A helical surface that mixes small, nonpolar and acidic side chains poses a problem of fit: a binder must cover the nonpolar atoms without stranding polar groups away from water. Such a site, on the phage head completion protein (GPL) from Oscillospiraceae, was the target of a 120-residue nanobody, numbered here sequentially rather than by an antibody scheme. All structures and binding outcomes were predictions, with no experimental measurements behind them.

Target sequence: MKLDIQEILERFALIASLPMEEAVGYTALCSDAAGELTRRLRGTVSENNASRLEPAAASLAYYRYAMYQAANAEDFTVGDITVASGRDDKIRLAREVWMEAEREIADLLSDDGFVFRGVRV

Starting nanobody: QVQLQESGGGLVQAGGSLRLSCAASGSTSSIFLMGWYRQAPGKQRELVAAIDINGITFYANSVKGRFTISRDNAANTVYLQMNSLKPEDTAVYYCNVITLKGLFPSPQYWGQGTQVTVSS

Computed backbone of the complex, before any changes:
Amino acid sequence: MKLDIQEILERFALIASLPMEEAVGYTALCSDAAGELTRRLRGTVSENNASRLEPAAASLAYYRYAMYQAANAEDFTVGDITVASGRDDKIRLAREVWMEAEREIADLLSDDGFVFRGVRV
Amino acid sequence: QVQLQESGGGLVQAGGSLRLSCAASGSTSSIFLMGWYRQAPGKQRELVAAIDINGITFYANSVKGRFTISRDNAANTVYLQMNSLKPEDTAVYYCNVITLKGLFPSPQYWGQGTQVTVSS
């Protein structure tokens, strides 16, 4: 079974509000998220069920992207700019989206929990 | 740091073909994504095609089916085969490489650009 990295990247770009010209730089992030979910599968997954994983991989990539942005935030101190980024709200919302996506595919995942922080509900 | 050398541009009749090449040199071990952007007069620079180190490709909708991107990882060289060229493909084409630190884009590098002109 093979997840469509271009589809995941396109979904990531939409969630992140990035044009594809910028989003392609995050292909490695998207591929890593896809690989993590694939390693967590409890067994062989049909093609129909594989399409359910792509939105979840994009949500995981976006959550990691949101944390990365917070760590590299551009609060300006030169030239008198205060950027009101809403970083904590973005991270919280990204986590909620990822957690919901994980719940929606929970039937496909094993509970080998070390490679993810979620708890099966 | 990475230096880029583009080649292959020029003047071509509509319906014709060109092949662009871009060779990267310098500190190339972290190059992940290689690609081509273009800028026509009065327009913003836009992505044409990109290819990652694993061969995953991305194309602008306007070039799908006509352009093919490929890379030679050993030579750190990216190619763009442009077929069925149209006057609207006229632009300066820029090679771009993106390096990674971990999973995230690090500095990116741009070529000087090569002119592609498609006459009707």

Each design was compared with the parent sequence, the best found up to that point. The first changed L to V at position 33 in CDR1 and A to S at position 50 in CDR2. L33 had rested on target V24, while A50 had no steady partner. Introducing these mutations greatly raised predicted affinity, and both were kept. S50 now met target V24, V33 only grazed the surface, and binder D52 gained a hydrogen bond to target T27, suggesting a better-seated interface.

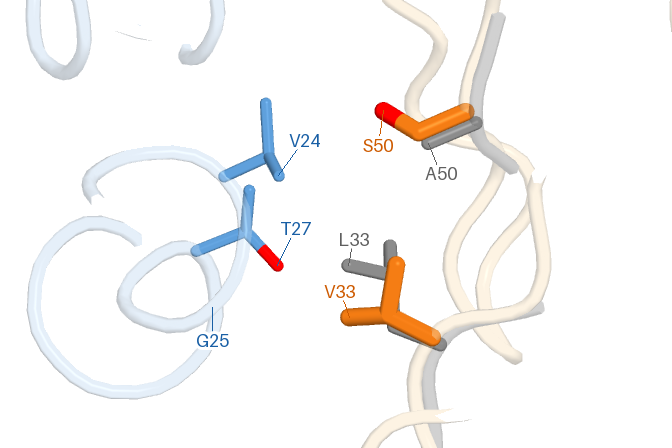
L to V at position 33 and A to S at position 50 beside target V24, G25 and T27, with old side chains gray, new ones orange and target residues blue. Throughout, dashed lines are the polar contacts of just the one model drawn; the description keeps to bonds found in a majority of the models.

In CDR3, I to Y at position 98 accompanied L to Y at position 103. I98 had touched target G25, and L103 target A28, L29 and D32. Modeling suggested that the binder lost affinity. Y98 hydrogen-bonded to the backbone of target E21, and Y103 to target D32, but these bonds may not have repaid the cost of accommodating two rings.

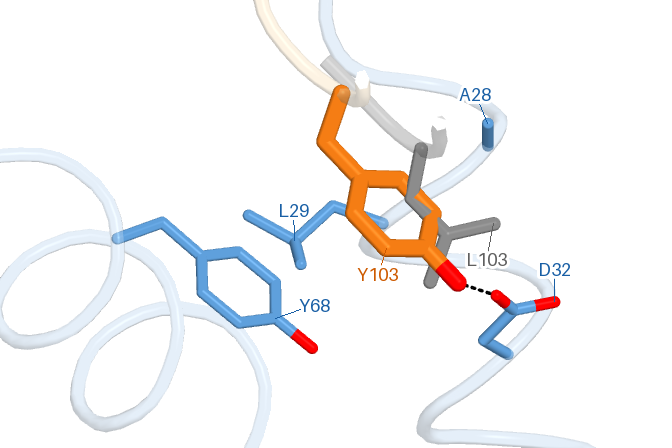
L to Y at position 103 beside target A28, L29, D32 and Y68.

The next design changed L to G at position 103 and F to I at position 104. Both old residues had touched target L29, with F104 also against Y26 and Y68. Predicted binding declined sharply. No reliable complex emerged, perhaps because so much nonpolar surface had been removed.

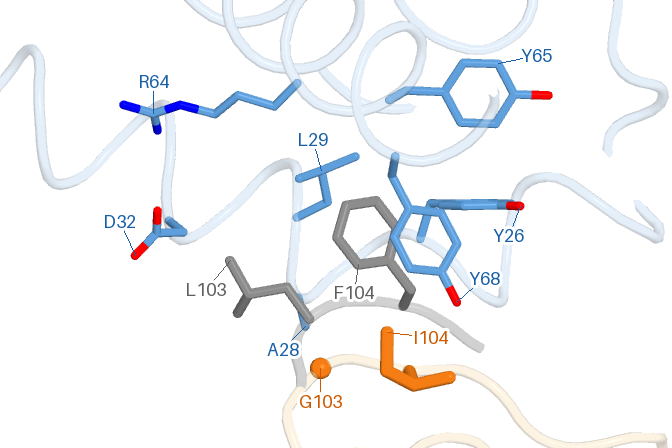
Mutations to G103 and I104, overlaid on the parent pose near target Y26, L29 and Y68.

Another design combined F to N at position 32, T to I at position 57 and F to I at position 58. F32 had covered target T27 and A28, T57 had hydrogen-bonded to target Q6, and F58 had met target M20 and V24. These mutations raised predicted affinity and were carried forward. N32 made no steady contact, but I58 lay against target Q6, L9 and V24, and the backbones of binder L47 and Y59 bonded to target E21 and Q6, respectively. These gains plausibly outweighed the lost contacts.

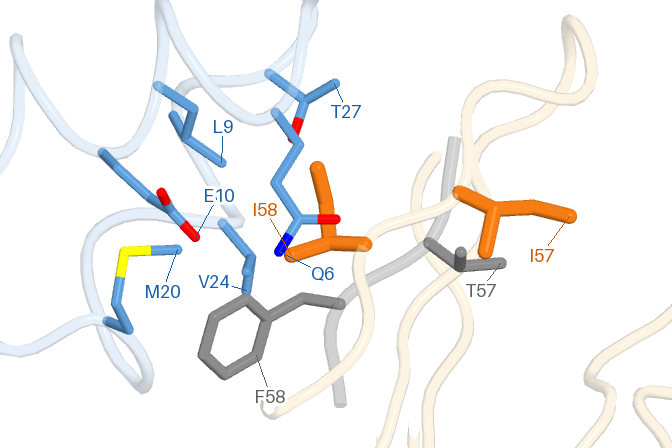
Mutations to I57 and I58 beside target Q6, L9, M20 and V24.

V to F at position 33, I to Q at position 56 and L to H at position 103 came next. V33 had grazed target V24, I56 had touched target I5 and T27, and L103 had covered the patch around target L29. Modeling indicated a large loss of affinity. No dependable pose was found; crowding or added polarity could have been responsible.

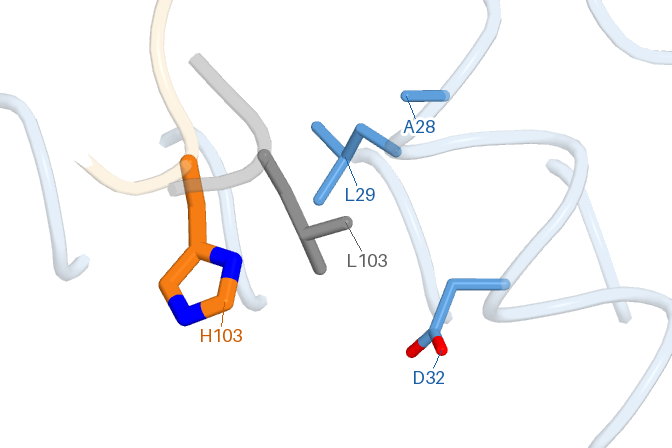
L to H at position 103, overlaid on the parent pose near target A28, L29 and D32.

F to Y at position 104 was paired with P to A at position 107. F104 had lain against target Y26, L29 and Y68, whereas P107 had no steady partner. Predicted binding improved, and both mutations entered the parent sequence. Y104 kept the same neighbors and A107 gained none, so the contacts did not explain the gain.

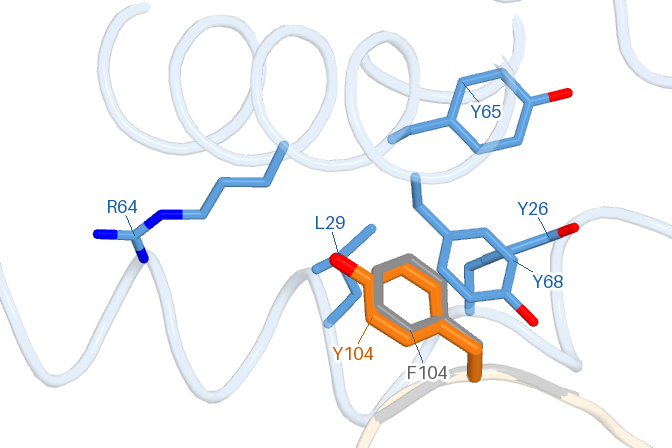
F to Y at position 104 beside target Y26, L29 and Y68.

L to K at position 103, Y to P at position 104 and P to R at position 105 altered a segment that had covered target G25, Y26, A28, L29, D32 and Y68. Introducing them greatly lowered predicted affinity. The pose shifted, the segment kept little beyond contact with target Y68, and binder Y37 and L47 lost their hydrogen bonds to target E21. The original loop had probably helped orient the whole binder.

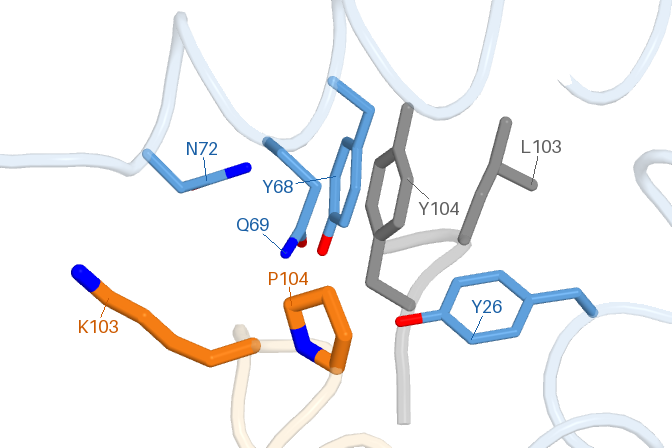
Mutations to K103 and P104 near target Y26, Y68 and N72, with the parent overlaid on the new pose.

The following design changed S to I at position 50, L to V at position 100 and P to T at position 105. S50 had touched target V24, L100 had brushed target G25 and A28, and P105 had rested on target G25 and Y26. Modeling suggested a severe loss of affinity. Without a trustworthy pose, crowding at position 50 and altered loop shape remained only possibilities.

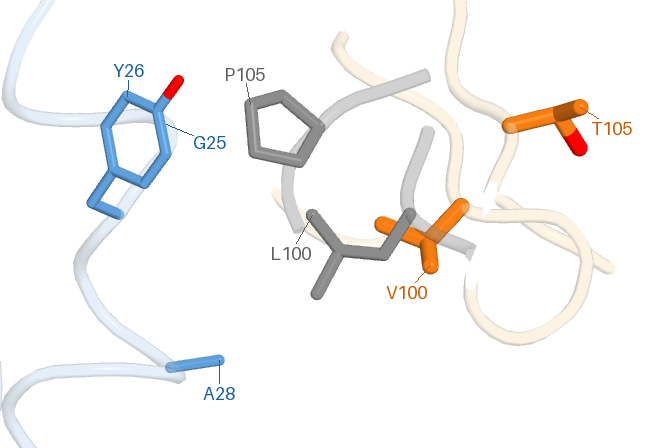
Mutations to V100 and T105, overlaid on the parent pose near target G25, Y26 and A28.

S to H at position 50, L to N at position 100 and L to G at position 103 replaced residues lying along the target from V24 to D32. Predicted binding fell steeply. H50 still met target V24, but G103 had no steady contact, and binder L47 left target E21 and V24. A new salt bridge from binder R45 to target E21 apparently could not replace the lost packing.

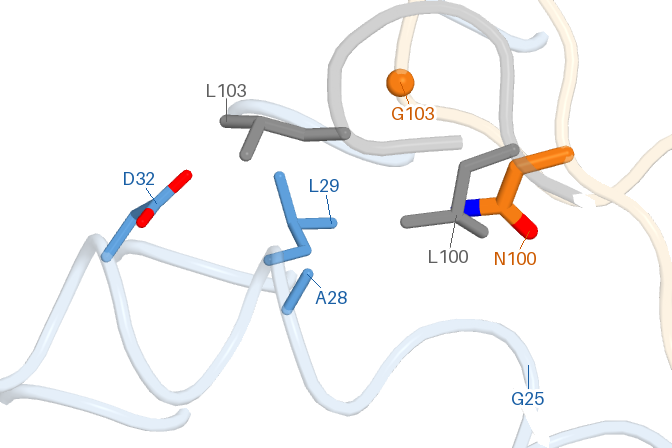
Mutations to N100 and G103 beside target G25, A28, L29 and D32.

I to P at position 56 accompanied Y to S at position 104. I56 had touched target I5 and T27, and Y104 target Y26, L29 and Y68. The mutations lowered predicted affinity. P56 retained only target I5, and S104 scarcely reached the two target tyrosines, so reduced packing at either site was a likely cause.

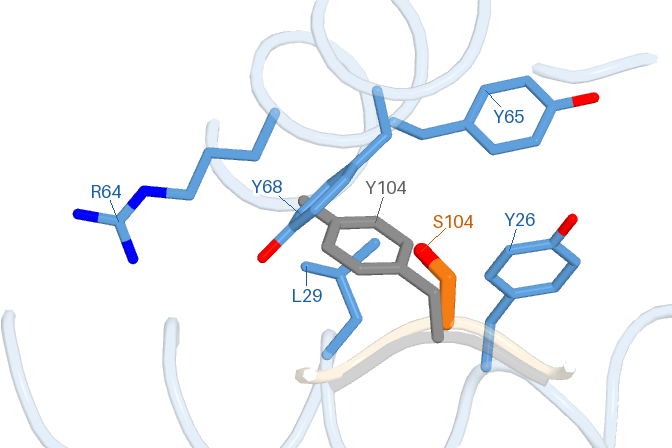
Y to S at position 104 beside target Y26, L29 and Y68.

L to T at position 103 and Y to R at position 104 changed the pair that had shared target L29. In the model, the binder lost much of its affinity. R104 met target Y68 and hydrogen-bonded to N72, but T103 had no steady partner, and binder Y37 and L47 lost their bonds to target E21. Polar contacts seemed a poor substitute for nonpolar coverage.

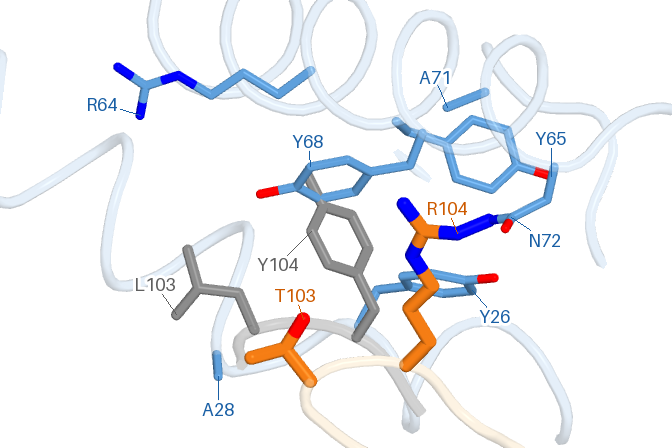
Mutations to T103 and R104 beside target Y26, A28, Y68 and N72.

In CDR2, D to S at position 52 joined I to V at position 56; both old residues had touched target T27. Predicted binding held about steady, and the parent sequence was retained. S52 only brushed target T27, while V56 kept both I5 and T27, suggesting that modest shortening was tolerated here.

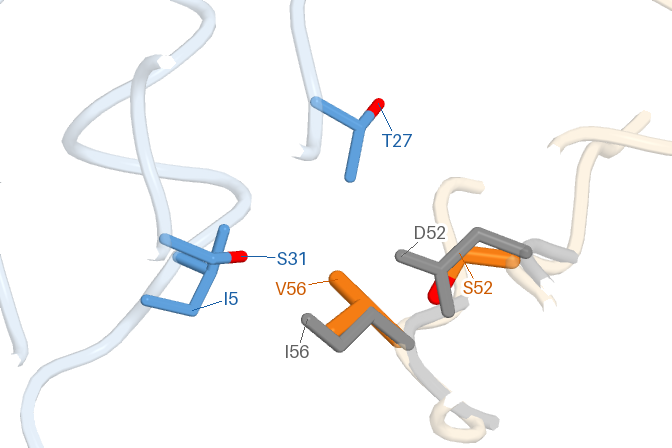
Mutations to S52 and V56 beside target I5, T27 and S31.

S to E at position 50, I to F at position 58 and L to F at position 100 followed. S50 and I58 had shared target V24, and L100 had grazed target G25 and A28. Introducing these mutations sharply lowered predicted affinity. The binder could not be placed reliably; added bulk or a buried charge may have interfered.

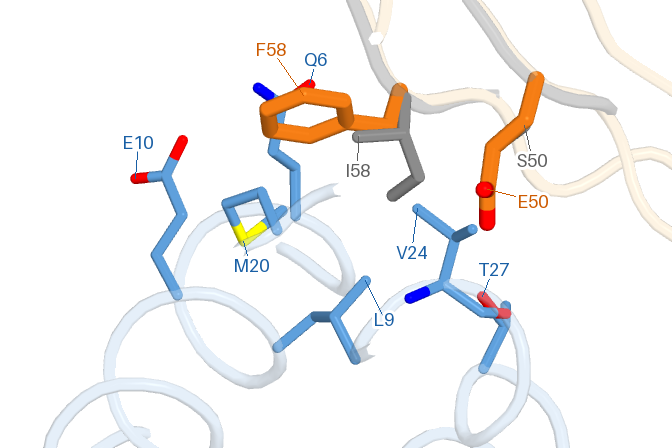
Mutations to E50 and F58, overlaid on the parent pose near target Q6, L9 and V24.

Another design changed D to R at position 52 and I to V at position 57. D52 had rested on target T27, and I57 had skimmed target Q6. Modeling suggested a large drop in affinity. No convincing complex formed, and the long arginine seemed the likelier cause, although it was not tested alone.

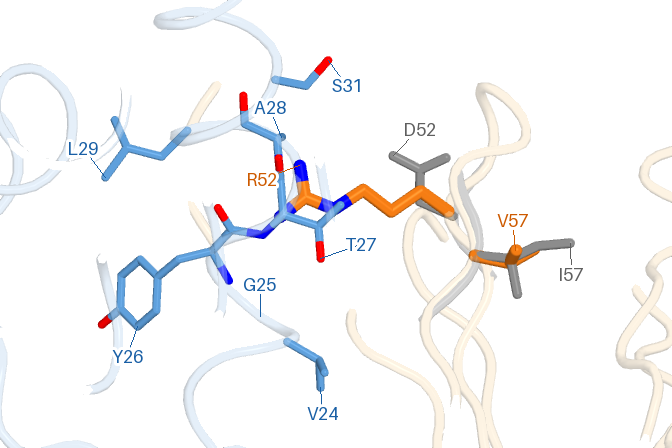
Mutations to R52 and V57, overlaid on the parent pose near target V24, T27 and S31.

S to R at position 50 and I to L at position 98 replaced the partners of target V24 and G25. Predicted binding declined greatly. Both contacts survived, and R50 bonded to the backbone of target E21, but binder L47 and Y59 lost their backbone hydrogen bonds. The arginine may have wedged the surfaces apart.

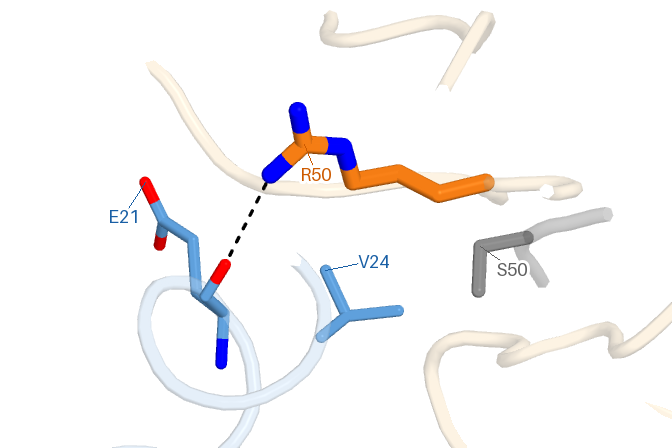
S to R at position 50 beside target E21 and V24.

I to P at position 98 was combined with Y to W at position 104. I98 had touched target G25, and Y104 target Y26, L29 and Y68. The mutations greatly lowered predicted affinity. W104 additionally reached target R64 and Y65, yet binder L47 lost target E21 and binder I58 lost target V24. Either the larger ring or the proline's constrained backbone could have disturbed the fit.

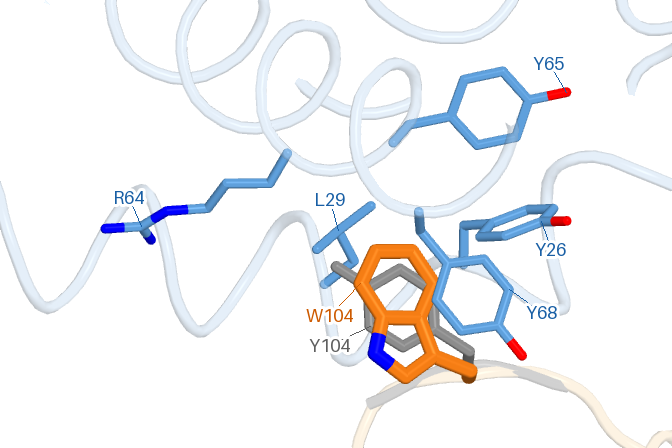
Y to W at position 104 beside target Y26, L29, R64, Y65 and Y68.

L to V at position 100 accompanied L to P at position 103. L100 had brushed target G25 and A28, and L103 had covered target A28, L29 and D32. Modeling suggested that the binder lost affinity. V100 had no steady partner, P103 missed target D32, and binder L47 released target E21, possibly because the loop sat differently.

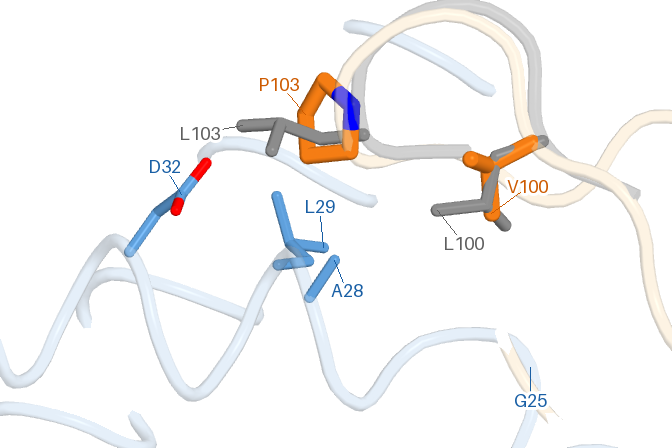
Mutations to V100 and P103 beside target G25, A28, L29 and D32.

The best design overall carried N32, V33, S50, I57, I58, Y104 and A107. It was predicted to bind far better than the starting nanobody, with a confidently modeled interface.

Final sequence: QVQLQESGGGLVQAGGSLRLSCAASGSTSSINVMGWYRQAPGKQRELVASIDINGIIIYANSVKGRFTISRDNAANTVYLQMNSLKPEDTAVYYCNVITLKGLYPSAQYWGQGTQVTVSS

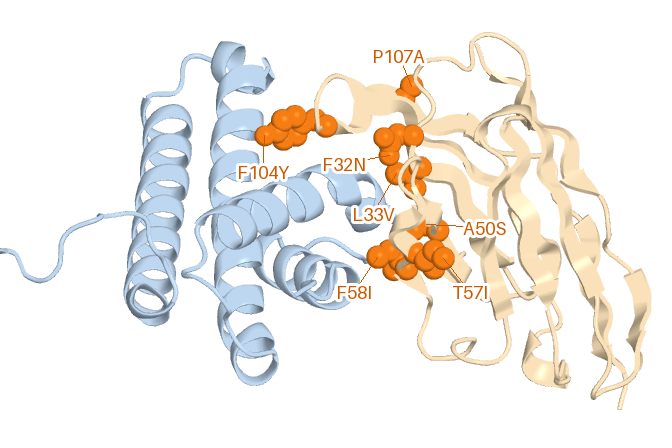
The final complex, with the target pale blue, the binder pale orange and side chains differing from the start as orange spheres.

The predictions favored a largely nonpolar CDR3 segment: leucine at position 103 over target A28, L29 and D32, tyrosine at 104 against target Y26, L29 and Y68, and proline at 105 over target G25 and Y26, with binder I98 also on target G25. In CDR2 they favored a small residue at 50 against target V24, aliphatic residues at 56 and 58 reaching target I5 and L9, and a short side chain at 52. Hydrogen bonds from binder Y37 and L47 to target E21, and from the Y59 backbone to target Q6, completed the interface.

The predictions disfavored bulk at binder position 50, arginine at 52, replacement of L103 or P105, and loss of the ring at 104, although every mutation was tested alongside others. New contacts generally brought no predicted benefit when the existing packing and backbone hydrogen bonds gave way.